Client: The target is a phage gp6-like head-tail connector protein from Chloroflexota, possibly just one domain of it.

Target sequence: MAYATLAQLKDYLDIGQDTDDVLLQALIDRAQTAIDNYTHRNFEAETETRYFERKDLDESGFVLEVDRDLLTISTLTNGDSDGTNIPNTEYWLVPRNSTPKHGIRLKVNSVYSWEFDTDYWVTVVGTWGYSATAPDDIVQAAIRLAAYYYAQKDSSTFDVTAVVEAGIIKVPQGIPKDVQIILGPYVRQGLA

Starting minibinder: SHFIERAIRILKAILRFLRRELKRLRKALARGENPDEVRAEMERVKFAIRQIEIILRRLEPLQ

Predicted structure:
């Protein structure tokens, strides 16, 4: 599902006809991609499977640091050749008091330890993203950015050819300052 | 380096032994066998595994 709907964008632009619907949808999709790239996040969490290895273990040996925003785990499989399930009673998601999560910490008294057999990985099936649905600020940013792209179609600043026919979209400009201000609090930290 | 690769192989061999021991101890605990002694041994084995994993985390990028 996109952050902004076609109806929302058309209402914002005061467009009552359907003649530009294919273009407007393409600009919504472009805006969503630009927001995700700018923030290094996904704002509509989905079920995914991700894999982790020894290098993802922190220096304490208790925390497996994950590479994407994590909300929930449905299945945690250790990195042993037997594919041992680690029950949810054996770990905490960190940080405890906020979302999204950035790590999986084994409890000190757990009967499990992280294992990383050769050619095996810790496997995490869960919901990955900043939030289950895009926050209102992100929806607004997507609408504004798509509208900005639409306004630029009449500008000679960039060539936006073949947007509809081939799905090829040249990025006409960076993200406008007012959109950047909205997105600032959502930029994912700790990317080093 | 040849020495780093050998160290990694030795540490992984030790890990295989310790993982088998931890698996055995988990089963013993589930059956209720000598729970205080089993938990104490599990803590020693878990500590050893964790230390070796931390060392391997440092060594593997160097080979």
């Amino acid at each position: 599902m996109a952050y902004a709907t076609l109806a929302q964008l058309k209402d914002y632009l005061d467009i009552g006809q359907d003649t530009d619907d294919v273009l407007l949808q393409a600009l919504i999709d472009r805006a969503q991609t630009a927001i995700d790239n700018y923030t290094h996040r996904n704002f509509e969490a989905e079920t995914e499977t991700r894999y982790f290895e020894r290098k993802d273990l922190d220096e304490s040996g208790f925390v497996l640091e994950v590479d994407r925003d994590l909300l929930t785990i449905s299945t945690l499989t250790n990195g042993d050749s037997d594919g041992t399930n680690i029950p949810n009673t054996e770990y905490w998601l960190v940080p405890r008091n906020s979302t999204p999560k950035h790590g999986i910490r084994l409890k000190v008294n757990s009967v499990y330890s992280w294992e990383f057999d050769t050619d095996y990985w810790v496997t995490v099936v869960g919901t990955w993203g900043y939030s289950a649905t895009a926050p209102d600020d992100i929806v607004q940013a997507a609408i504004r950015l798509a509208a900005y792209y639409y306004a630029q179609k009449d500008s000679s600043t960039f060539d936006v050819t073949a947007v509809v026919e081939a799905g090829i979209i040249k990025v006409p400009q960076g993200i406008p300052k007012d959109v950047q201000i909205i997105l600032g609090p959502y930029v994912r930290q700790g990317l080093a | 380096s040849h020495f780093i690769e050998r160290a990694i192989r030795i540490l992984k061999a030790i890990l295989r032994f310790l993982r088998r021991e931890l698996k055995r101890l988990r089963k013993a605990l589930a059956r209720g066998e000598n729970p205080d002694e089993v938990r104490a041994e599990m803590e020693r084995v878990k500590f050893a595994i964790r230390q070796i994993e931390i060392i391997l985390r440092r060594l593997e990028p160097l080979q």

How does this design sit?

Consultant: All structures and binding effects here come from prediction rather than laboratory measurement. Two binder helices lie against a site made mostly of loops. On the first, Arg19 and Lys23 form salt bridges with target Asp117 and Asp82, while Arg26 rests on target Val111 and Tyr112. On the second, Lys46 hydrogen-bonds to the target backbone, and Glu53 and Glu60 pair with target Arg54. This is our initial reference, the running best against which each candidate is judged.

Client: Is Lys12Leu + Arg26Asn likely to make the binder stickier?

Consultant: No, it is predicted to be far less sticky, with no reliable pose. Leucine removes a positive charge near target Arg54, but asparagine may be too short to cover target Val111 and Tyr112 as arginine does.

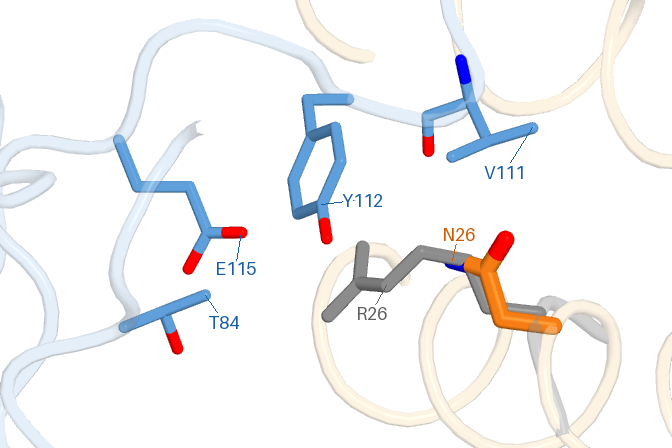
Arg26Asn overlaid on the reference pose near target Val111 and Tyr112, with the old side chain gray, the new one orange and target residues blue. Throughout, dashed lines are the polar contacts of just the one model drawn; some don't hold up in repeat predictions, and the text doesn't count them.

Client: Is Arg50Ala + Glu53Val favourable?

Consultant: No, it is predicted to be strongly unfavourable, and placement becomes uncertain. Binder Arg50 lies against target Gly61 and Phe62, which alanine would struggle to reach. Valine cannot keep Glu53's salt bridge to target Arg54.

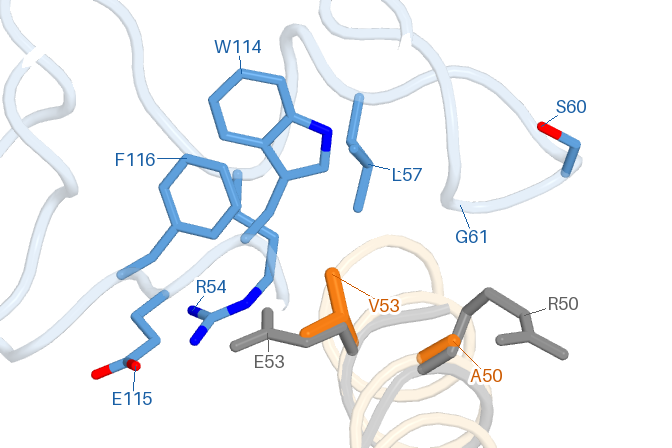
Arg50Ala + Glu53Val overlaid on the reference pose near target Arg54 and Gly61.

Client: Does binding rise after Lys23Asn + Arg50Tyr?

Consultant: No, predicted binding falls steeply, without a dependable pose. Asparagine lacks the charge to pair with target Asp82, and a rigid ring may fit target Gly61 and Phe62 less well than flexible arginine.

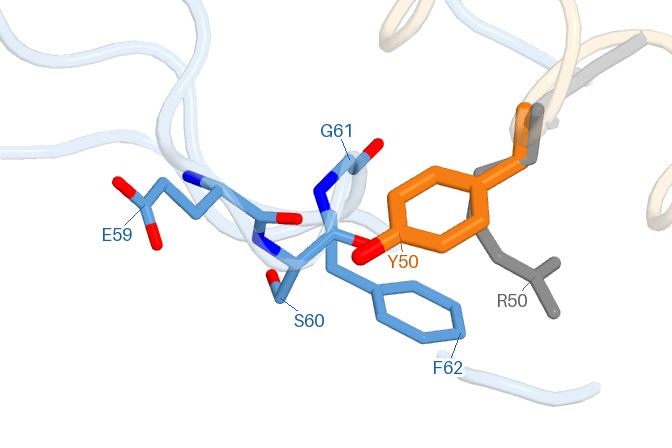
Arg50Tyr overlaid on the reference pose near target Gly61 and Phe62.

Client: Would Arg50Lys + Glu53Ala make it stickier?

Consultant: No, it is likely much less sticky, and its position is unresolved. Lysine preserves the charge beside target Gly61 and Phe62 but lacks arginine's flat tip, while alanine gives up the bridge to target Arg54. Either could matter.

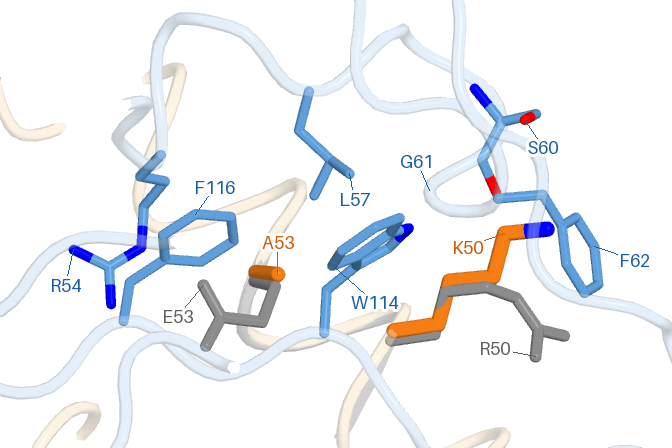
Arg50Lys + Glu53Ala overlaid on the reference pose near target Arg54 and Phe62.

Client: Is Leu15Asp + Arg26Tyr a favourable change?

Consultant: No, it is computed as very unfavourable, with no convincing fit. Binder Leu15 only grazes target Arg54, but aspartate is a poor helix former and might unsettle the binder itself. Tyrosine may also fail to reproduce arginine's packing on target Val111 and Tyr112.

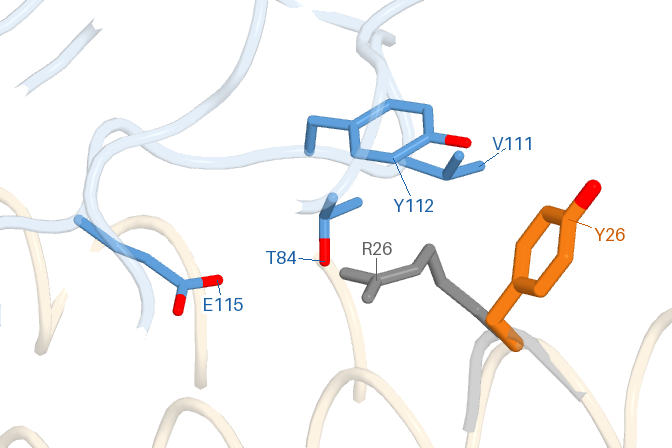
Arg26Tyr overlaid on the reference pose near target Val111 and Tyr112.

Client: Does Glu53Asp + Glu60Phe raise binding?

Consultant: No, modelled binding drops sharply, and the pose is unreliable. Both glutamates pair with target Arg54. Shortening one and removing the other's charge plausibly leaves that arginine poorly matched.

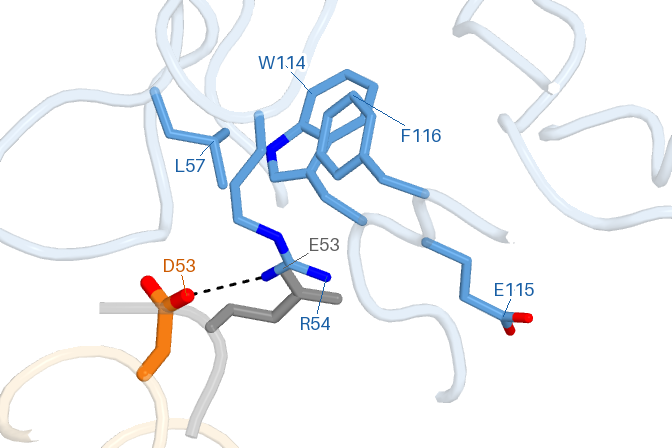
Glu53Asp near target Arg54, Leu57 and Trp114.

Client: Is the binder stickier with Lys23Ile + Leu29Ala?

Consultant: No, expect it to be far less sticky, with no settled placement. Isoleucine cannot form lysine's salt bridge to target Asp82. Binder Leu29 merely brushes target Val111, though trimming it might disturb packing between the binder's helices.

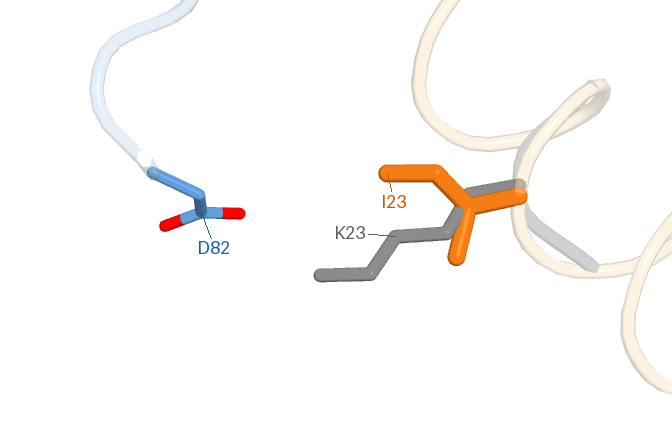
Lys23Ile overlaid on the reference pose near target Asp82.

Client: Would Lys46Arg + Glu53Asn be favourable?

Consultant: Yes, it is predicted to be favourable, and it becomes the reference. Binder Arg46 keeps lysine's hydrogen bonds to the backbone of target Val108 and Ser110, and adds packing on Ser110 and Val111. Binder Asn53 trades the salt bridge with target Arg54 for a hydrogen bond, touches target Leu57 and bonds to the Trp114 backbone. Both can donate several hydrogen bonds, which probably suits loops with exposed backbone, but their contributions cannot be separated.

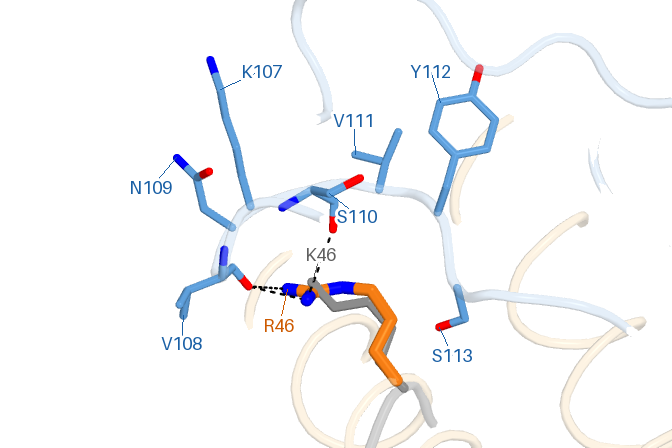
Lys46Arg beside target Val108, Ser110 and Val111.

Client: Does binding go up with Leu15Trp + Met42Phe?

Consultant: No, predicted binding falls a long way. Where leucine hardly meets the target, tryptophan reaches its Glu115, Phe116 and Asp117, and phenylalanine keeps methionine's contact with target Val111. However, binder Arg46 loses its packing on target Ser110, and binder Ile49 on target Ser113. The bulky rings may push the binder out of position.

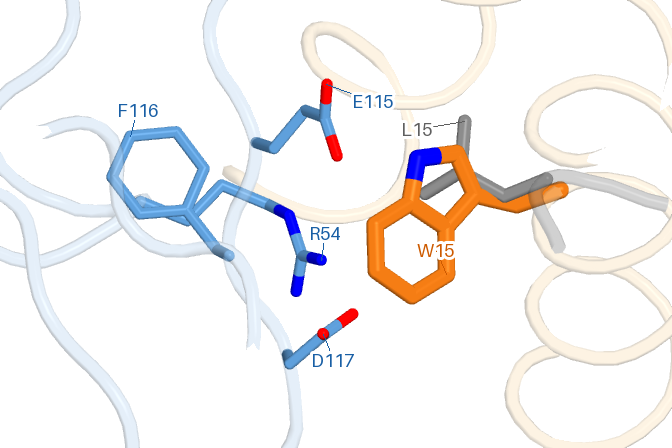
Leu15Trp beside target Glu115, Phe116 and Asp117.

Client: Is Arg19Tyr + Asn53Glu likely to be stickier?

Consultant: No, it is predicted to be much less sticky, with no trustworthy pose. Tyrosine gives up Arg19's salt bridges to target Glu115 and Asp117. Glutamate restores the starting residue, but cannot donate a hydrogen bond to the target's Trp114 backbone as asparagine can.

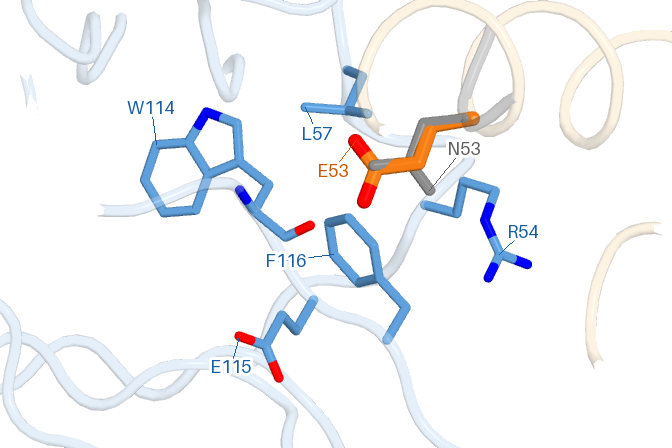
Asn53Glu overlaid on the reference pose near target Arg54 and Trp114.

Client: Is Arg19Tyr + Arg57Lys favourable?

Consultant: Yes, the prediction is favourable, making this the new reference. Binder Tyr19 loses the salt bridges but still rests on target Glu115, and it hydrogen-bonds to the target's Phe116 backbone. Binder Lys57 retains arginine's packing and backbone bond at target Leu57, adding contact with target Lys55 and a salt bridge to Glu59. Since tyrosine is accommodated here, Asn53Glu looks the likelier cause of the previous candidate's decline.

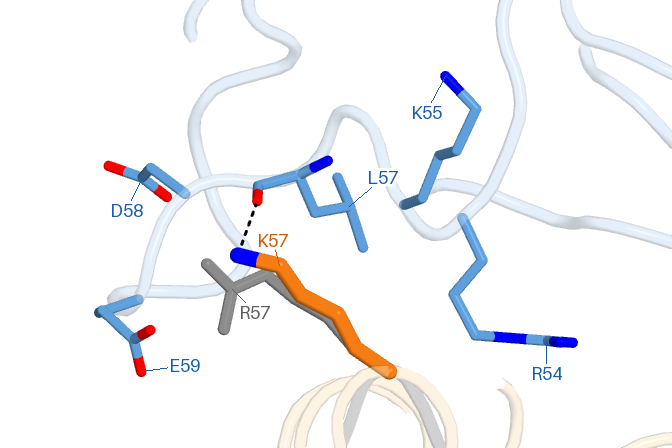
Arg57Lys beside target Lys55, Leu57 and Glu59.

Client: Does binding rise with Arg46Tyr + Glu60Asp?

Consultant: No, computed binding falls heavily, and placement is doubtful. In the reference, binder Arg46 bonds to the backbone of target Lys107, Val108, Ser110 and Tyr112, a network one tyrosine hydroxyl could hardly replace. Aspartate may also be too short to keep Glu60's bridge to target Arg54.

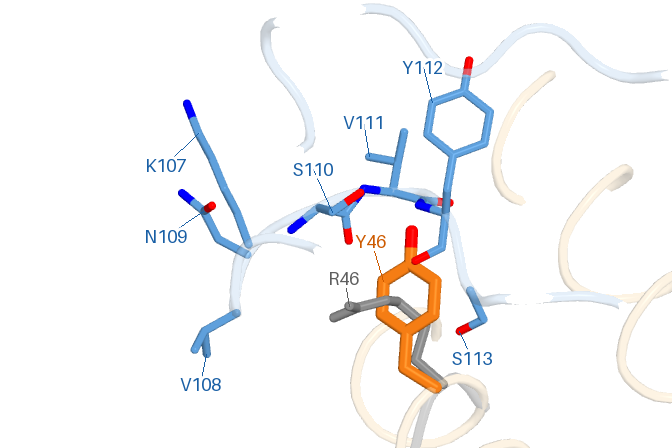
Arg46Tyr overlaid on the reference pose near target Lys107, Val108, Ser110 and Tyr112.

Client: Would Met42Ile + Ile54Leu make it stickier?

Consultant: Yes, it is likely stickier, and both replacements enter the reference. Binder Ile42 touches target Val111 just as methionine does. Binder Leu54 lies on target Ser60 and Gly61, whereas isoleucine meets Glu59. Binder Arg46 gains packing on target Val111 and Tyr112, and binder Tyr19 on target Asp117, although binder Arg58 loses a bridge to target Glu59. These modest changes in shape seem to seat the binder more snugly.

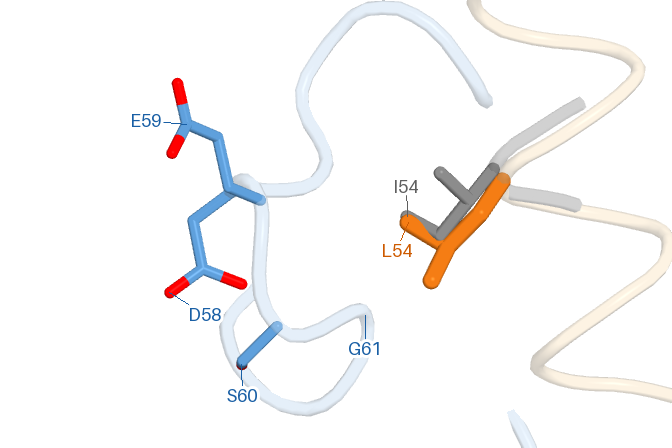
Ile54Leu beside target Glu59, Ser60 and Gly61.

Client: Is Tyr19His + Leu22Tyr a favourable change?

Consultant: No, it is predicted to be highly unfavourable. Binder Tyr22 extends leucine's contact with target Tyr112, adding backbone bonds from Val111 through Ser113. But histidine keeps only target Glu115, losing Asp117 and the Phe116 backbone bond. Binder Arg26 also lets go of target Val111, perhaps crowded by the new ring, and binder Lys57 loses its bond to target Leu57.

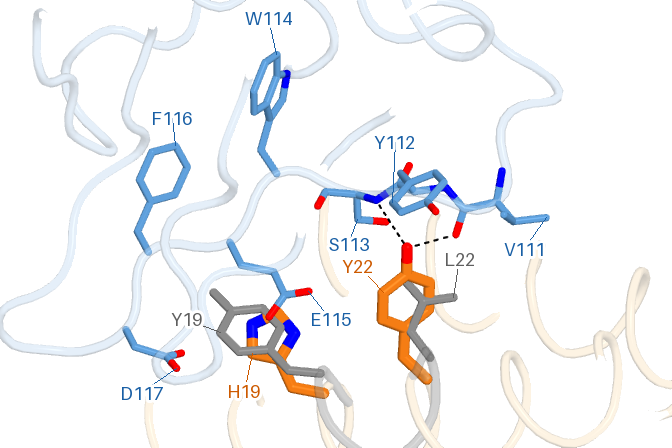
Tyr19His + Leu22Tyr beside the target stretch from Val111 to Asp117.

Client: Does Asn53Asp + Leu54Ile increase binding?

Consultant: No, expected binding drops steeply, leaving no credible pose. Aspartate resembles asparagine in shape but lacks the donor for the target's Trp114 backbone. Isoleucine may give up leucine's fit on target Ser60 and Gly61, although earlier references accommodate it, which points more toward the aspartate.

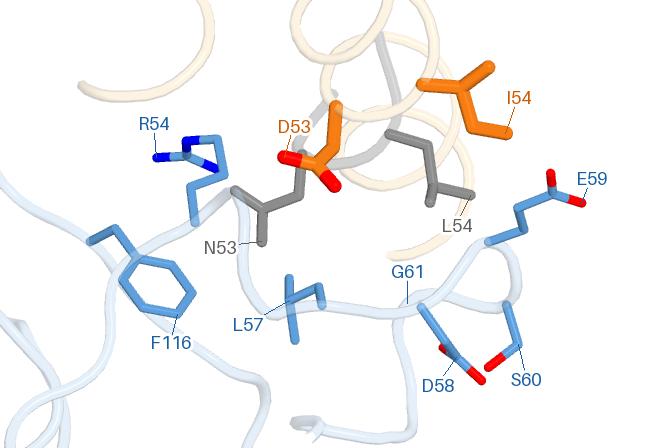
Asn53Asp + Leu54Ile near target Arg54, Leu57, Ser60 and Gly61.

Client: Is it stickier with Leu15Met + Lys23Thr?

Consultant: No, stickiness is likely about unchanged, so the reference stays. Neither new side chain holds a lasting target contact. Leucine's glancing touch on target Arg54 disappears, as does lysine's bridge to target Asp82. That bridge therefore looks dispensable here, which casts doubt on it as the reason for the earlier declines involving binder position 23.

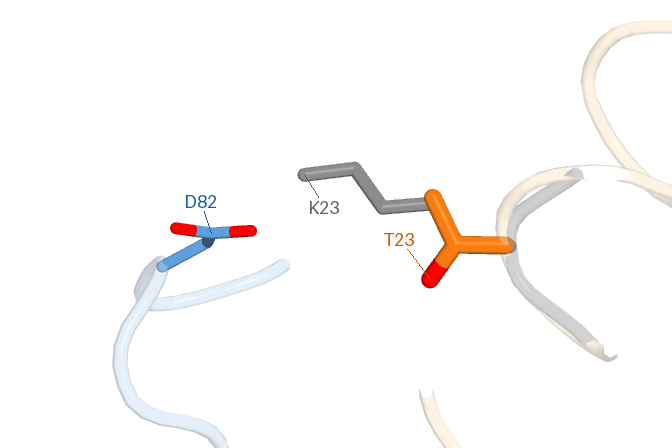
Lys23Thr near target Asp82.

Client: Would Arg46Pro + Leu54Val be favourable?

Consultant: No, it is predicted to be unfavourable. Proline loses arginine's whole backbone network, only skimming target Ser110 and Ser113, and may strain the helix. Valine scarcely reaches target Ser60 and Gly61, where leucine packs. Binder Tyr19 shifts its backbone bond from target Phe116 to Trp114 and binder Leu22 gains packing, apparently without making up the loss.

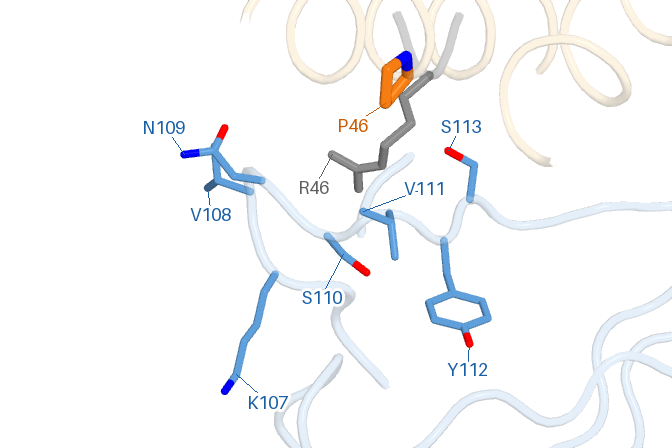
Arg46Pro beside the target loop from Lys107 to Ser113.

Client: Which design is best overall?

Consultant: The one carrying Arg19Tyr + Met42Ile + Lys46Arg + Glu53Asn + Ile54Leu + Arg57Lys. It is predicted to bind far better than the start, with a confidently modelled interface.

Its sequence: SHFIERAIRILKAILRFLYRELKRLRKALARGENPDEVRAEIERVRFAIRQINLILKRLEPLQ

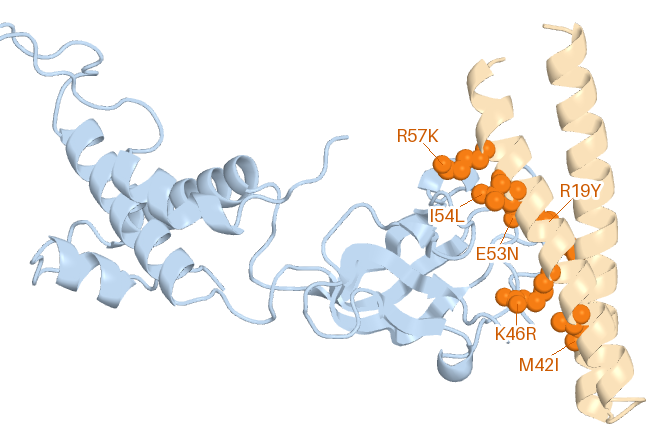
The whole final complex, with the target pale blue, the binder pale orange and side chains that differ from the start as orange spheres.

Client: What does this target want from a binder?

Consultant: The predictions favor side chains that hydrogen-bond to its loop backbone while packing closely. Binder Arg46 does this along target Lys107 to Tyr112, and Asn53 links target Arg54 with the Trp114 backbone. Binder Tyr19 engages target Phe116, while long, positive side chains at binder positions 26, 50 and 57 reach the backbone of target Val111, Ser60 and Leu57, respectively.

Around these, the predictions favor moderately sized aliphatic residues at binder positions 22, 42 and 54, and glutamate at 60 facing target Arg54. Position 23 appears less demanding.

They argue against returning to an acid at binder position 53, replacing the arginines at 26, 46 or 50, or adding bulky rings at 15, 22 or 42, where extra contact can accompany losses elsewhere. Because every replacement comes paired with another, these preferences for individual positions remain inferences.